# A nanobody against an AsnC-family regulator

Our target was an AsnC-family transcriptional regulator from Thermococcus, or possibly one domain of it. The site was a patch of beta strands and neighbouring loops, mostly aromatic and aliphatic with a few charges.

The target: MIAFILITIQNGRENEIAENLKKIPEVKEAYTLYGDYDVIAKVEVENLQRLNELRNEILKENKGILYTETLICAR

The starting nanobody: EVQLVESGGGLVQPGGSLTLSCAASGFTFINFNMAWYRQAPGKKRELVAYIFSEGSPPYMKSVKGRFTISRDNAKNSVYLQMNSLRAEDTAVYYCAAIYTATGDVYWGQGTLVTVSS

Computed backbone of the complex, before any changes:
Amino acid sequence: MIAFILITIQNGRENEIAENLKKIPEVKEAYTLYGDYDVIAKVEVENLQRLNELRNEILKENKGILYTETLICAR
Amino acid sequence: EVQLVESGGGLVQPGGSLTLSCAASGFTFINFNMAWYRQAPGKKRELVAYIFSEGSPPYMKSVKGRFTISRDNAKNSVYLQMNSLRAEDTAVYYCAAIYTATGDVYWGQGTLVTVSS
């Protein structure tokens, strides 16, 4: 399944975090954003449980993330 | 050079629907991710919906969950389907093109959407 993770960052490290995300196999693309979110990542995962695990891993391993929002791609 | 022309804005009643269009020219469309942003008076410009150039279906739900972004690479166009409109959706809506190689953002002129009884 394909999903998008929108990330808000408080420490100005959005470029570093986007690059760290690209190192994760399930993260297919990541870009910095203008506006109220700082990074968007396209992820491909087997199911919702893995998506939630991946999101938690991202939060745990990247300091400065304020919050995330997940958008699930409709078929 | 890069040109983005929005259309489809207007006055609509709460609960109504509206489709915004953005015609793109002056660049290789598939090298750009596309987005819709909006800006209400006195507020910061905020992301409404984002669509990648590759590997996605041709549509995606918006951040707000009531809108759907789609792109037609054959027509160099991006669309925003807005449903269940509320007064809080009143804003100028901007088409944005994001160059995938650099992250540079190019903006259209905006189209006004007014949601009012």

Numbering runs sequentially along each chain. The target's strands offered Phe4, Tyr31 and Ile40, along with Glu29 and Lys42, while its loops supplied Leu33, Tyr34 and a tail from Ile72 to Arg75. Every structure and outcome here was computed, and none was measured.

## 1. Glu54Tyr and Tyr59Val

The first variant paired Glu54Tyr with Tyr59Val in CDR2, and its predicted affinity was lower than the start's. Glu54 had made a backbone hydrogen bond to target Lys42, while Tyr59 grazed target Arg75. The variant could not be placed reliably, and neither change could be singled out.

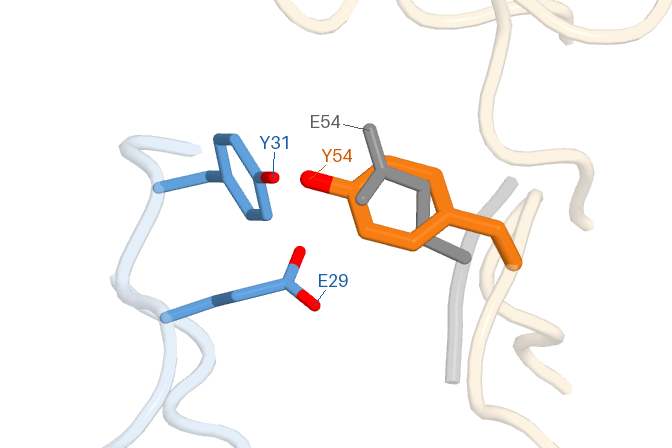
Glu54Tyr beside target Glu29 and Tyr31, with the old side chain gray, the new one orange and target residues blue. Dashes in these pictures mark polar contacts in a single prediction; the text goes by what most predictions agree on, which may be fewer bonds.

## 2. Asn33Asp

Asn33Asp, in CDR1, was predicted to be very harmful. Asn33 had only brushed target Tyr31, yet replacing its neutral amide with a similarly sized acid left no dependable pose. So light a contact did not explain the loss.

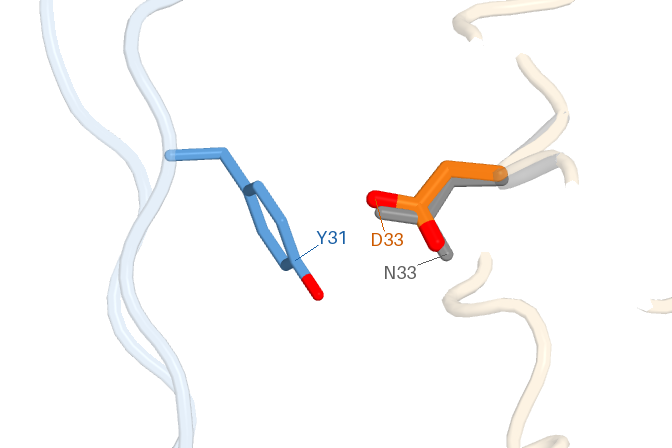
Asn33Asp near target Tyr31, overlaid on the earlier pose.

## 3. Phe52Val

With Phe52Val in CDR2, the modelled interaction got much weaker. The ring had lain against target Phe4, Glu29, Tyr31, Ile40 and Lys42. Valine gave no convincing complex, probably because a small branched group could not cover that patch like a broad, flat ring.

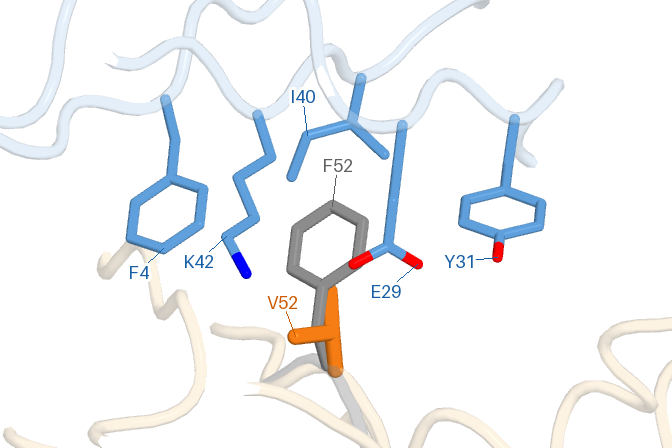
Phe52Val on the earlier pose, among target Phe4, Glu29, Tyr31, Ile40 and Lys42.

## 4. Asn31Asp

Asn31Asp was predicted to be harmless, with no gain. This CDR1 position had no lasting target contact before or after, which likely made the added charge unimportant. The start remained the running best.

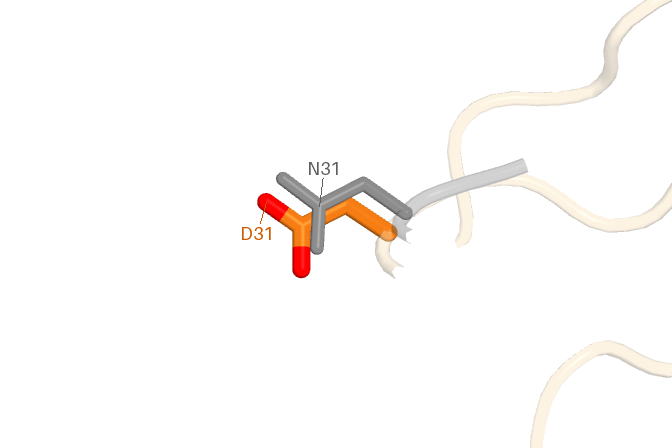
Asn31Asp, with no target residue near enough to draw.

## 5. Phe52Val and Tyr59Gln

Combining Phe52Val with Tyr59Gln gave what was expected to be a much weaker binder. The ring on the target's strands and the tyrosine near its Arg75 were gone, and placement became uncertain. Phe52Val had done similar damage alone, so we learned little about glutamine.

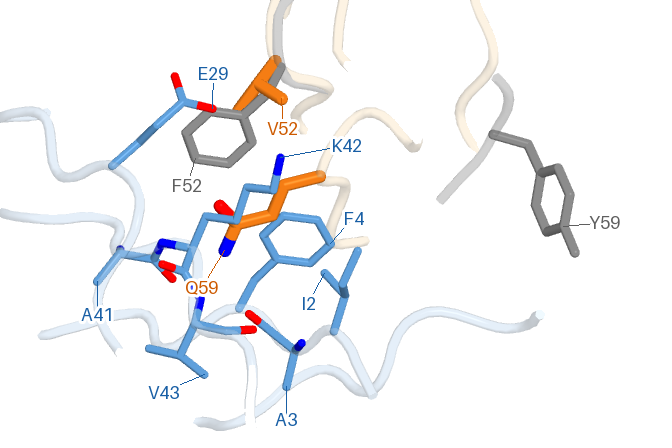
Phe52Val and Tyr59Gln on the earlier pose, with target residues including Phe4, Glu29 and Lys42.

## 6. Asn33Phe

Predicted affinity was far lower with Asn33Phe. A ring might have enlarged the light contact with target Tyr31, but no trustworthy pose emerged. Since aspartate had also failed, the position seemed to need something both small and neutral.

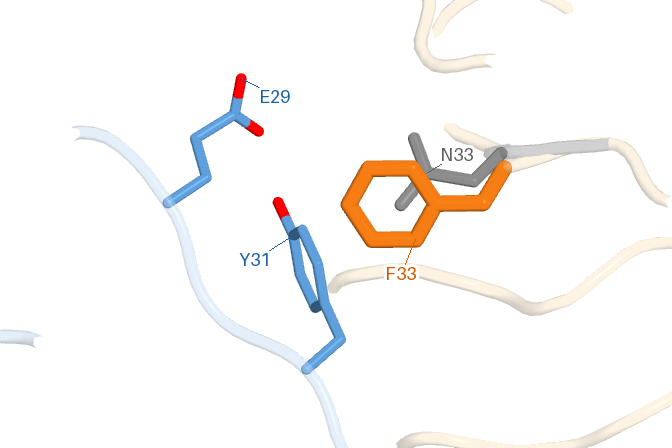
Asn33Phe near target Glu29 and Tyr31, overlaid on the earlier pose.

## 7. Glu54Arg

Glu54Arg was predicted to be damaging. It reversed the charge of a residue that had made a backbone hydrogen bond to target Lys42. Losing an acid near that lysine plausibly hurt, though arginine's own contacts could not be established.

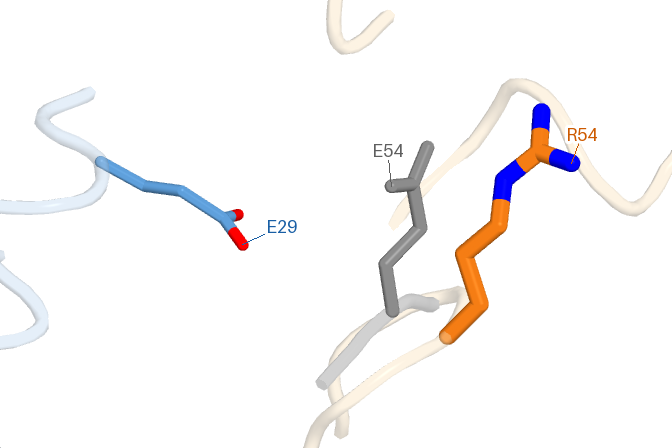
Glu54Arg beside target Glu29.

## 8. Ser56Gly

Ser56Gly, in CDR2, left predicted affinity about level and was not kept. Serine had skimmed target Phe4 and Lys42, and glycine still skimmed the lysine. There was apparently little to lose.

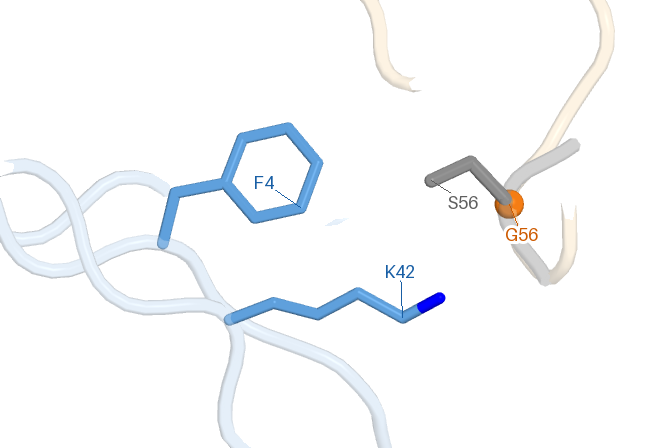
Ser56Gly beside target Phe4 and Lys42.

## 9. Glu54Asp

With Glu54Asp, the modelled interaction got stronger. The shorter acid formed a salt bridge with target Lys42, and binder Ser56 now made a backbone hydrogen bond to that lysine. These gains presumably outweighed the closeness of Asp54 to the target's negative Glu29. This variant became the running best.

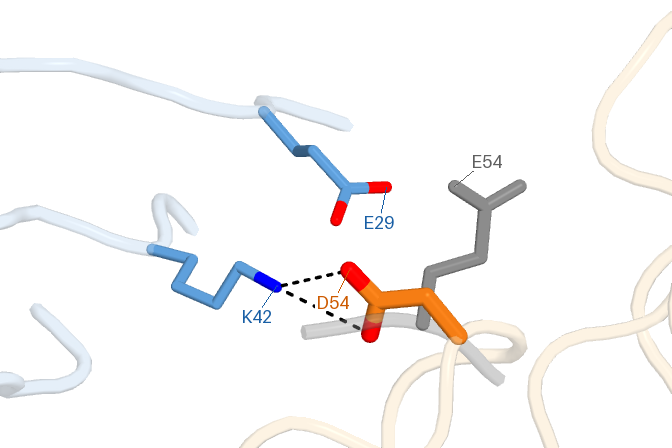
Glu54Asp with target Glu29 and Lys42.

## 10. Phe52Met

Phe52Met, added to that design, was predicted to be severely damaging. Methionine is hydrophobic and fairly large, yet it gave no reliable fit to the patch around target Phe4, Tyr31 and Ile40. As with valine, the ring's shape seemed to be what was missing.

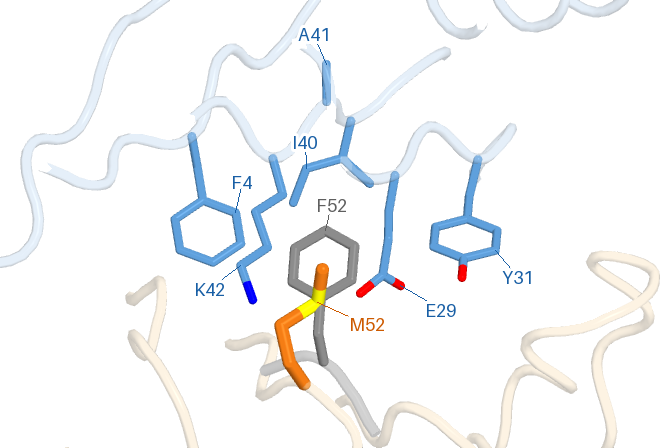
Phe52Met among target residues including Phe4, Tyr31, Ile40 and Lys42.

## 11. Tyr50Pro

The Tyr50Pro variant was expected to be a far weaker binder. This CDR2 tyrosine had rested on target Leu33 and Ile40, and without it the pose was unresolved. Proline probably sacrificed that packing and may also have distorted the backbone.

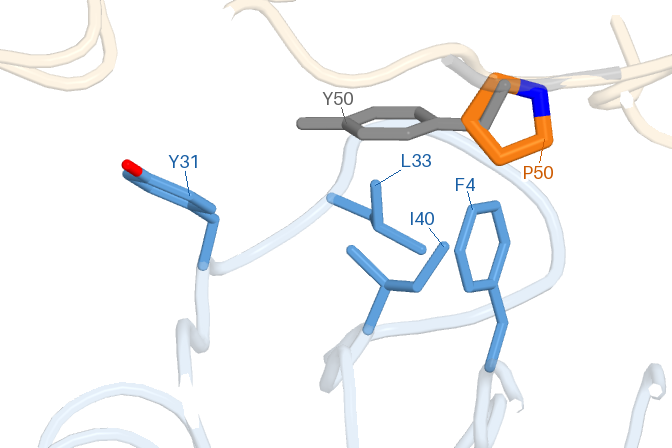
Tyr50Pro on the earlier pose, with target Phe4, Tyr31, Leu33 and Ile40.

## 12. Tyr50Leu and Thr100Leu

Tyr50Leu came with Thr100Leu in CDR3, and predicted affinity was much lower. Tyr50 had covered target Leu33 and Ile40, and Thr100 had met target Tyr31. Neither leucine could be positioned with confidence. The result fitted a need for the ring, but either change could have been responsible.

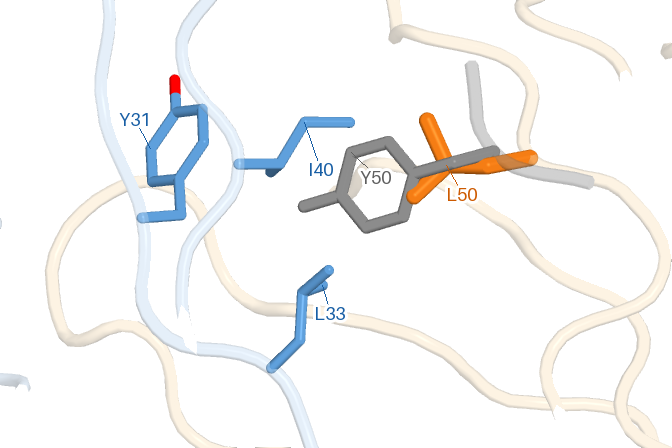
Tyr50Leu with target Tyr31, Leu33 and Ile40.

## 13. Asn33Tyr and Phe52Leu

Together, Asn33Tyr and Phe52Leu were predicted to be very harmful. Both original residues had touched target Tyr31, Asn33 only faintly, and the variant had no credible pose. Added bulk at one position and a lost ring at the other were both suspects.

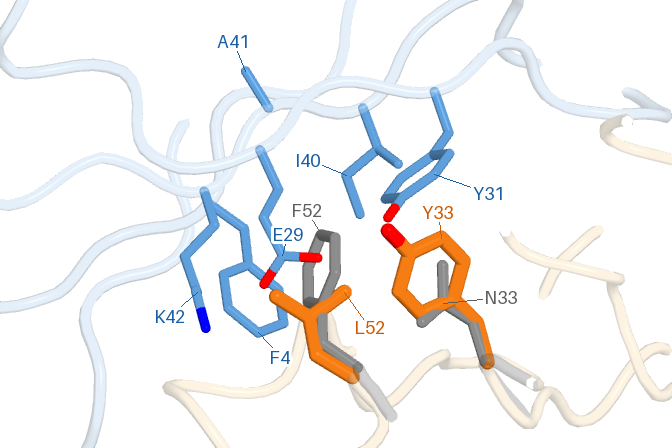
Phe52Leu and Asn33Tyr on the earlier pose, with target residues including Phe4, Tyr31 and Ile40.

## 14. Tyr59Val

When Tyr59Val was tried alone, the modelled interaction got much weaker. Tyr59 had made only glancing contact with target Cys73, Ala74 and Arg75, yet valine left the binder's placement in doubt. Those contacts did not account for so large an effect.

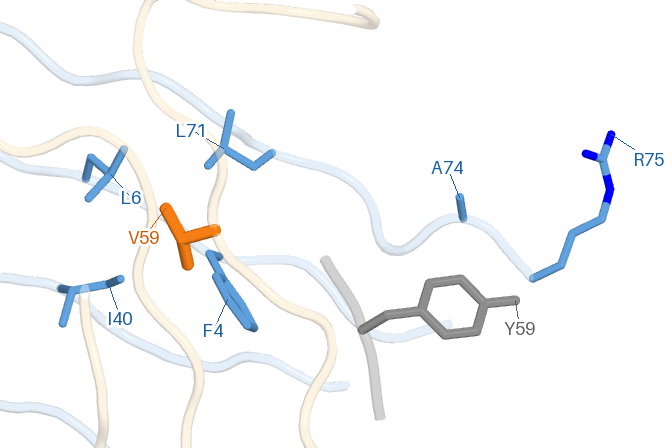
Tyr59Val on the earlier pose, with target residues including Leu71, Ala74 and Arg75.

## 15. Pro57Ile

Pro57Ile, in CDR2, was predicted to be highly advantageous and joined Asp54 in the running best. Proline had sat against target Phe4 and Cys73. Isoleucine instead lay against target Ala74 and Arg75, with a backbone-to-backbone hydrogen bond to the alanine.

The pose shifted too. Binder Leu47 met target Leu33, binder Pro58 met target Phe4, and binder Ser56 gained a hydrogen bond to target Lys42. Meanwhile, framework Tyr37 lost its hydrogen bond to target Tyr34, framework Arg45 its packing there, and Leu47 its bond to target Asp36. A closer fit to the tail apparently more than repaid those losses.

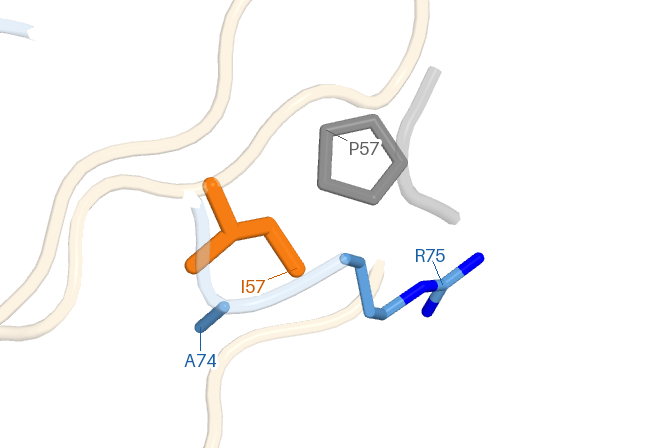
Pro57Ile with target Ala74 and Arg75, the old binder overlaid on the new pose.

## 16. Asn33Tyr

With Asn33Tyr alone, predicted affinity was far lower. Asn33 had by now settled against target Tyr31, and tyrosine yielded no secure pose. Like phenylalanine, it may have crowded a space suited to a small, neutral residue.

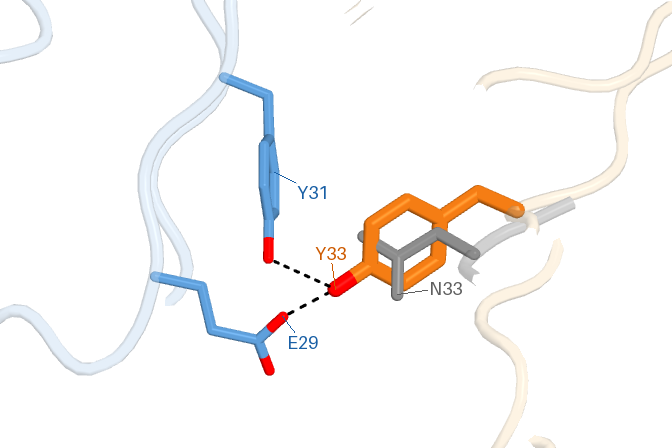
Asn33Tyr beside target Glu29 and Tyr31.

## 17. Ser56Val

Ser56Val was predicted to be tolerated, without benefit, and was not carried forward. It traded a hydrogen bond to target Lys42 for packing against target Phe4. Elsewhere, binder Tyr59 and Lys61 gained contacts with target Ile72 and Thr70, while binder Ile57 left target Arg75. The exchanges seemed to cancel.

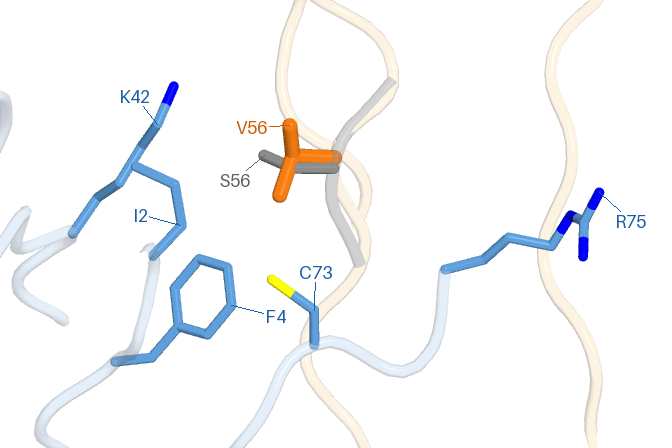
Ser56Val with target residues including Phe4, Lys42 and Arg75.

## 18. Tyr59Asp and Val105Thr

The variant carrying Tyr59Asp and, in CDR3, Val105Thr was expected to be a stronger binder and became the running best. Asp59 kept tyrosine's backbone hydrogen bond with target Ile72 and its contact with target Ala74, and added packing against Ile72. Thr105 leaned on target Tyr34, as valine had.

Binder Tyr37 also regained its hydrogen bond to the Tyr34 backbone, and binder Met60 reached target Leu6. These extra contacts may explain the gain, but neither change could claim it alone.

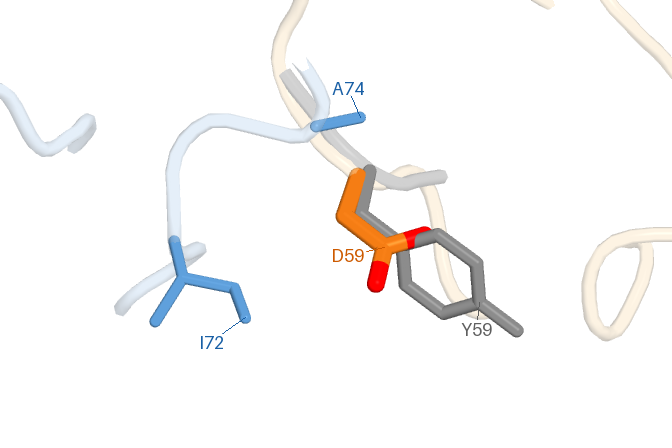
Tyr59Asp with target Ile72 and Ala74.

## 19. Ile57Pro

Ile57Pro restored the original proline, and the modelled interaction got weaker. The backbone bond and packing with target Ala74 survived, but contact with target Arg75 was lost, as was the bond from binder Ser56 to target Lys42. Those losses likely outweighed any relief from binder Asp54 no longer lying close to target Glu29.

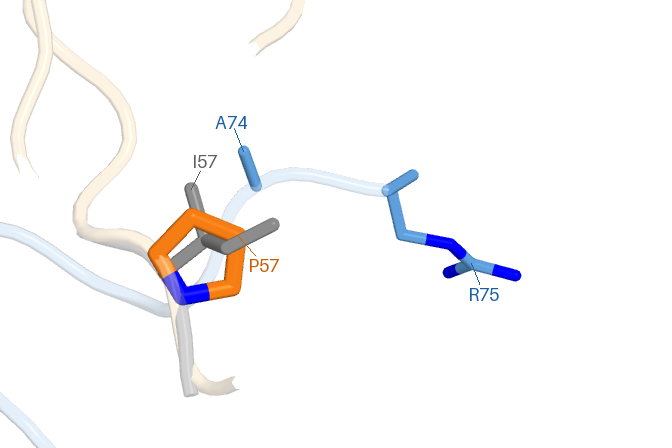
Ile57Pro with target Ala74 and Arg75.

## What the predictions favored

The best design overall was variant 18, carrying Glu54Asp, Pro57Ile, Tyr59Asp and Val105Thr. Its interface was confidently modelled, and its predicted affinity was far higher than the start's.

Its sequence: EVQLVESGGGLVQPGGSLTLSCAASGFTFINFNMAWYRQAPGKKRELVAYIFSDGSIPDMKSVKGRFTISRDNAKNSVYLQMNSLRAEDTAVYYCAAIYTATGDTYWGQGTLVTVSS

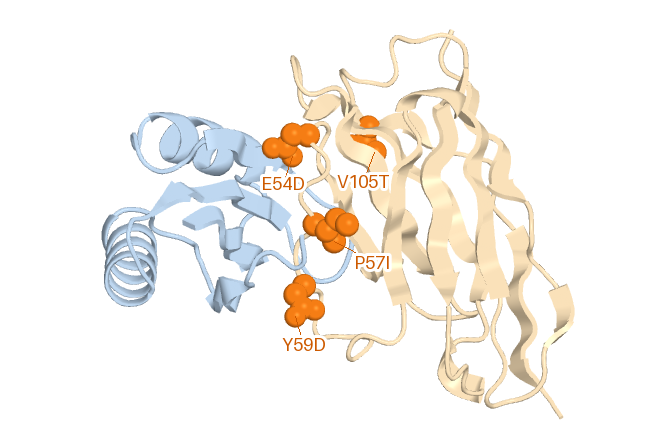
The final complex, with the target pale blue, the binder pale orange and side chains that differ from the start as orange spheres.

So what did this target want? The predictions favored aromatic rings at binder positions 50 and 52, covering the patch formed by target Phe4, Tyr31, Leu33 and Ile40. Beside these, they favored a small, neutral asparagine at 33 and a short acid at 54 to pair with target Lys42.

Along the target's tail, they favored backbone hydrogen bonds from CDR2, with isoleucine at 57 adding packing. Aspartate fitted at 59, though it was seen only in the shifted pose and alongside Thr105. Binder Tyr37, Thr105 and Trp107 gathered around target Tyr34, while positions 31 and 56 accepted the changes tried.

The predictions argued against removing either central ring, putting an acid or a ring at 33, or using arginine at 54, proline at 57 or valine at 59. Positions 33 and 59 also carried a wider lesson: a residue that scarcely reached the target was not necessarily free to change.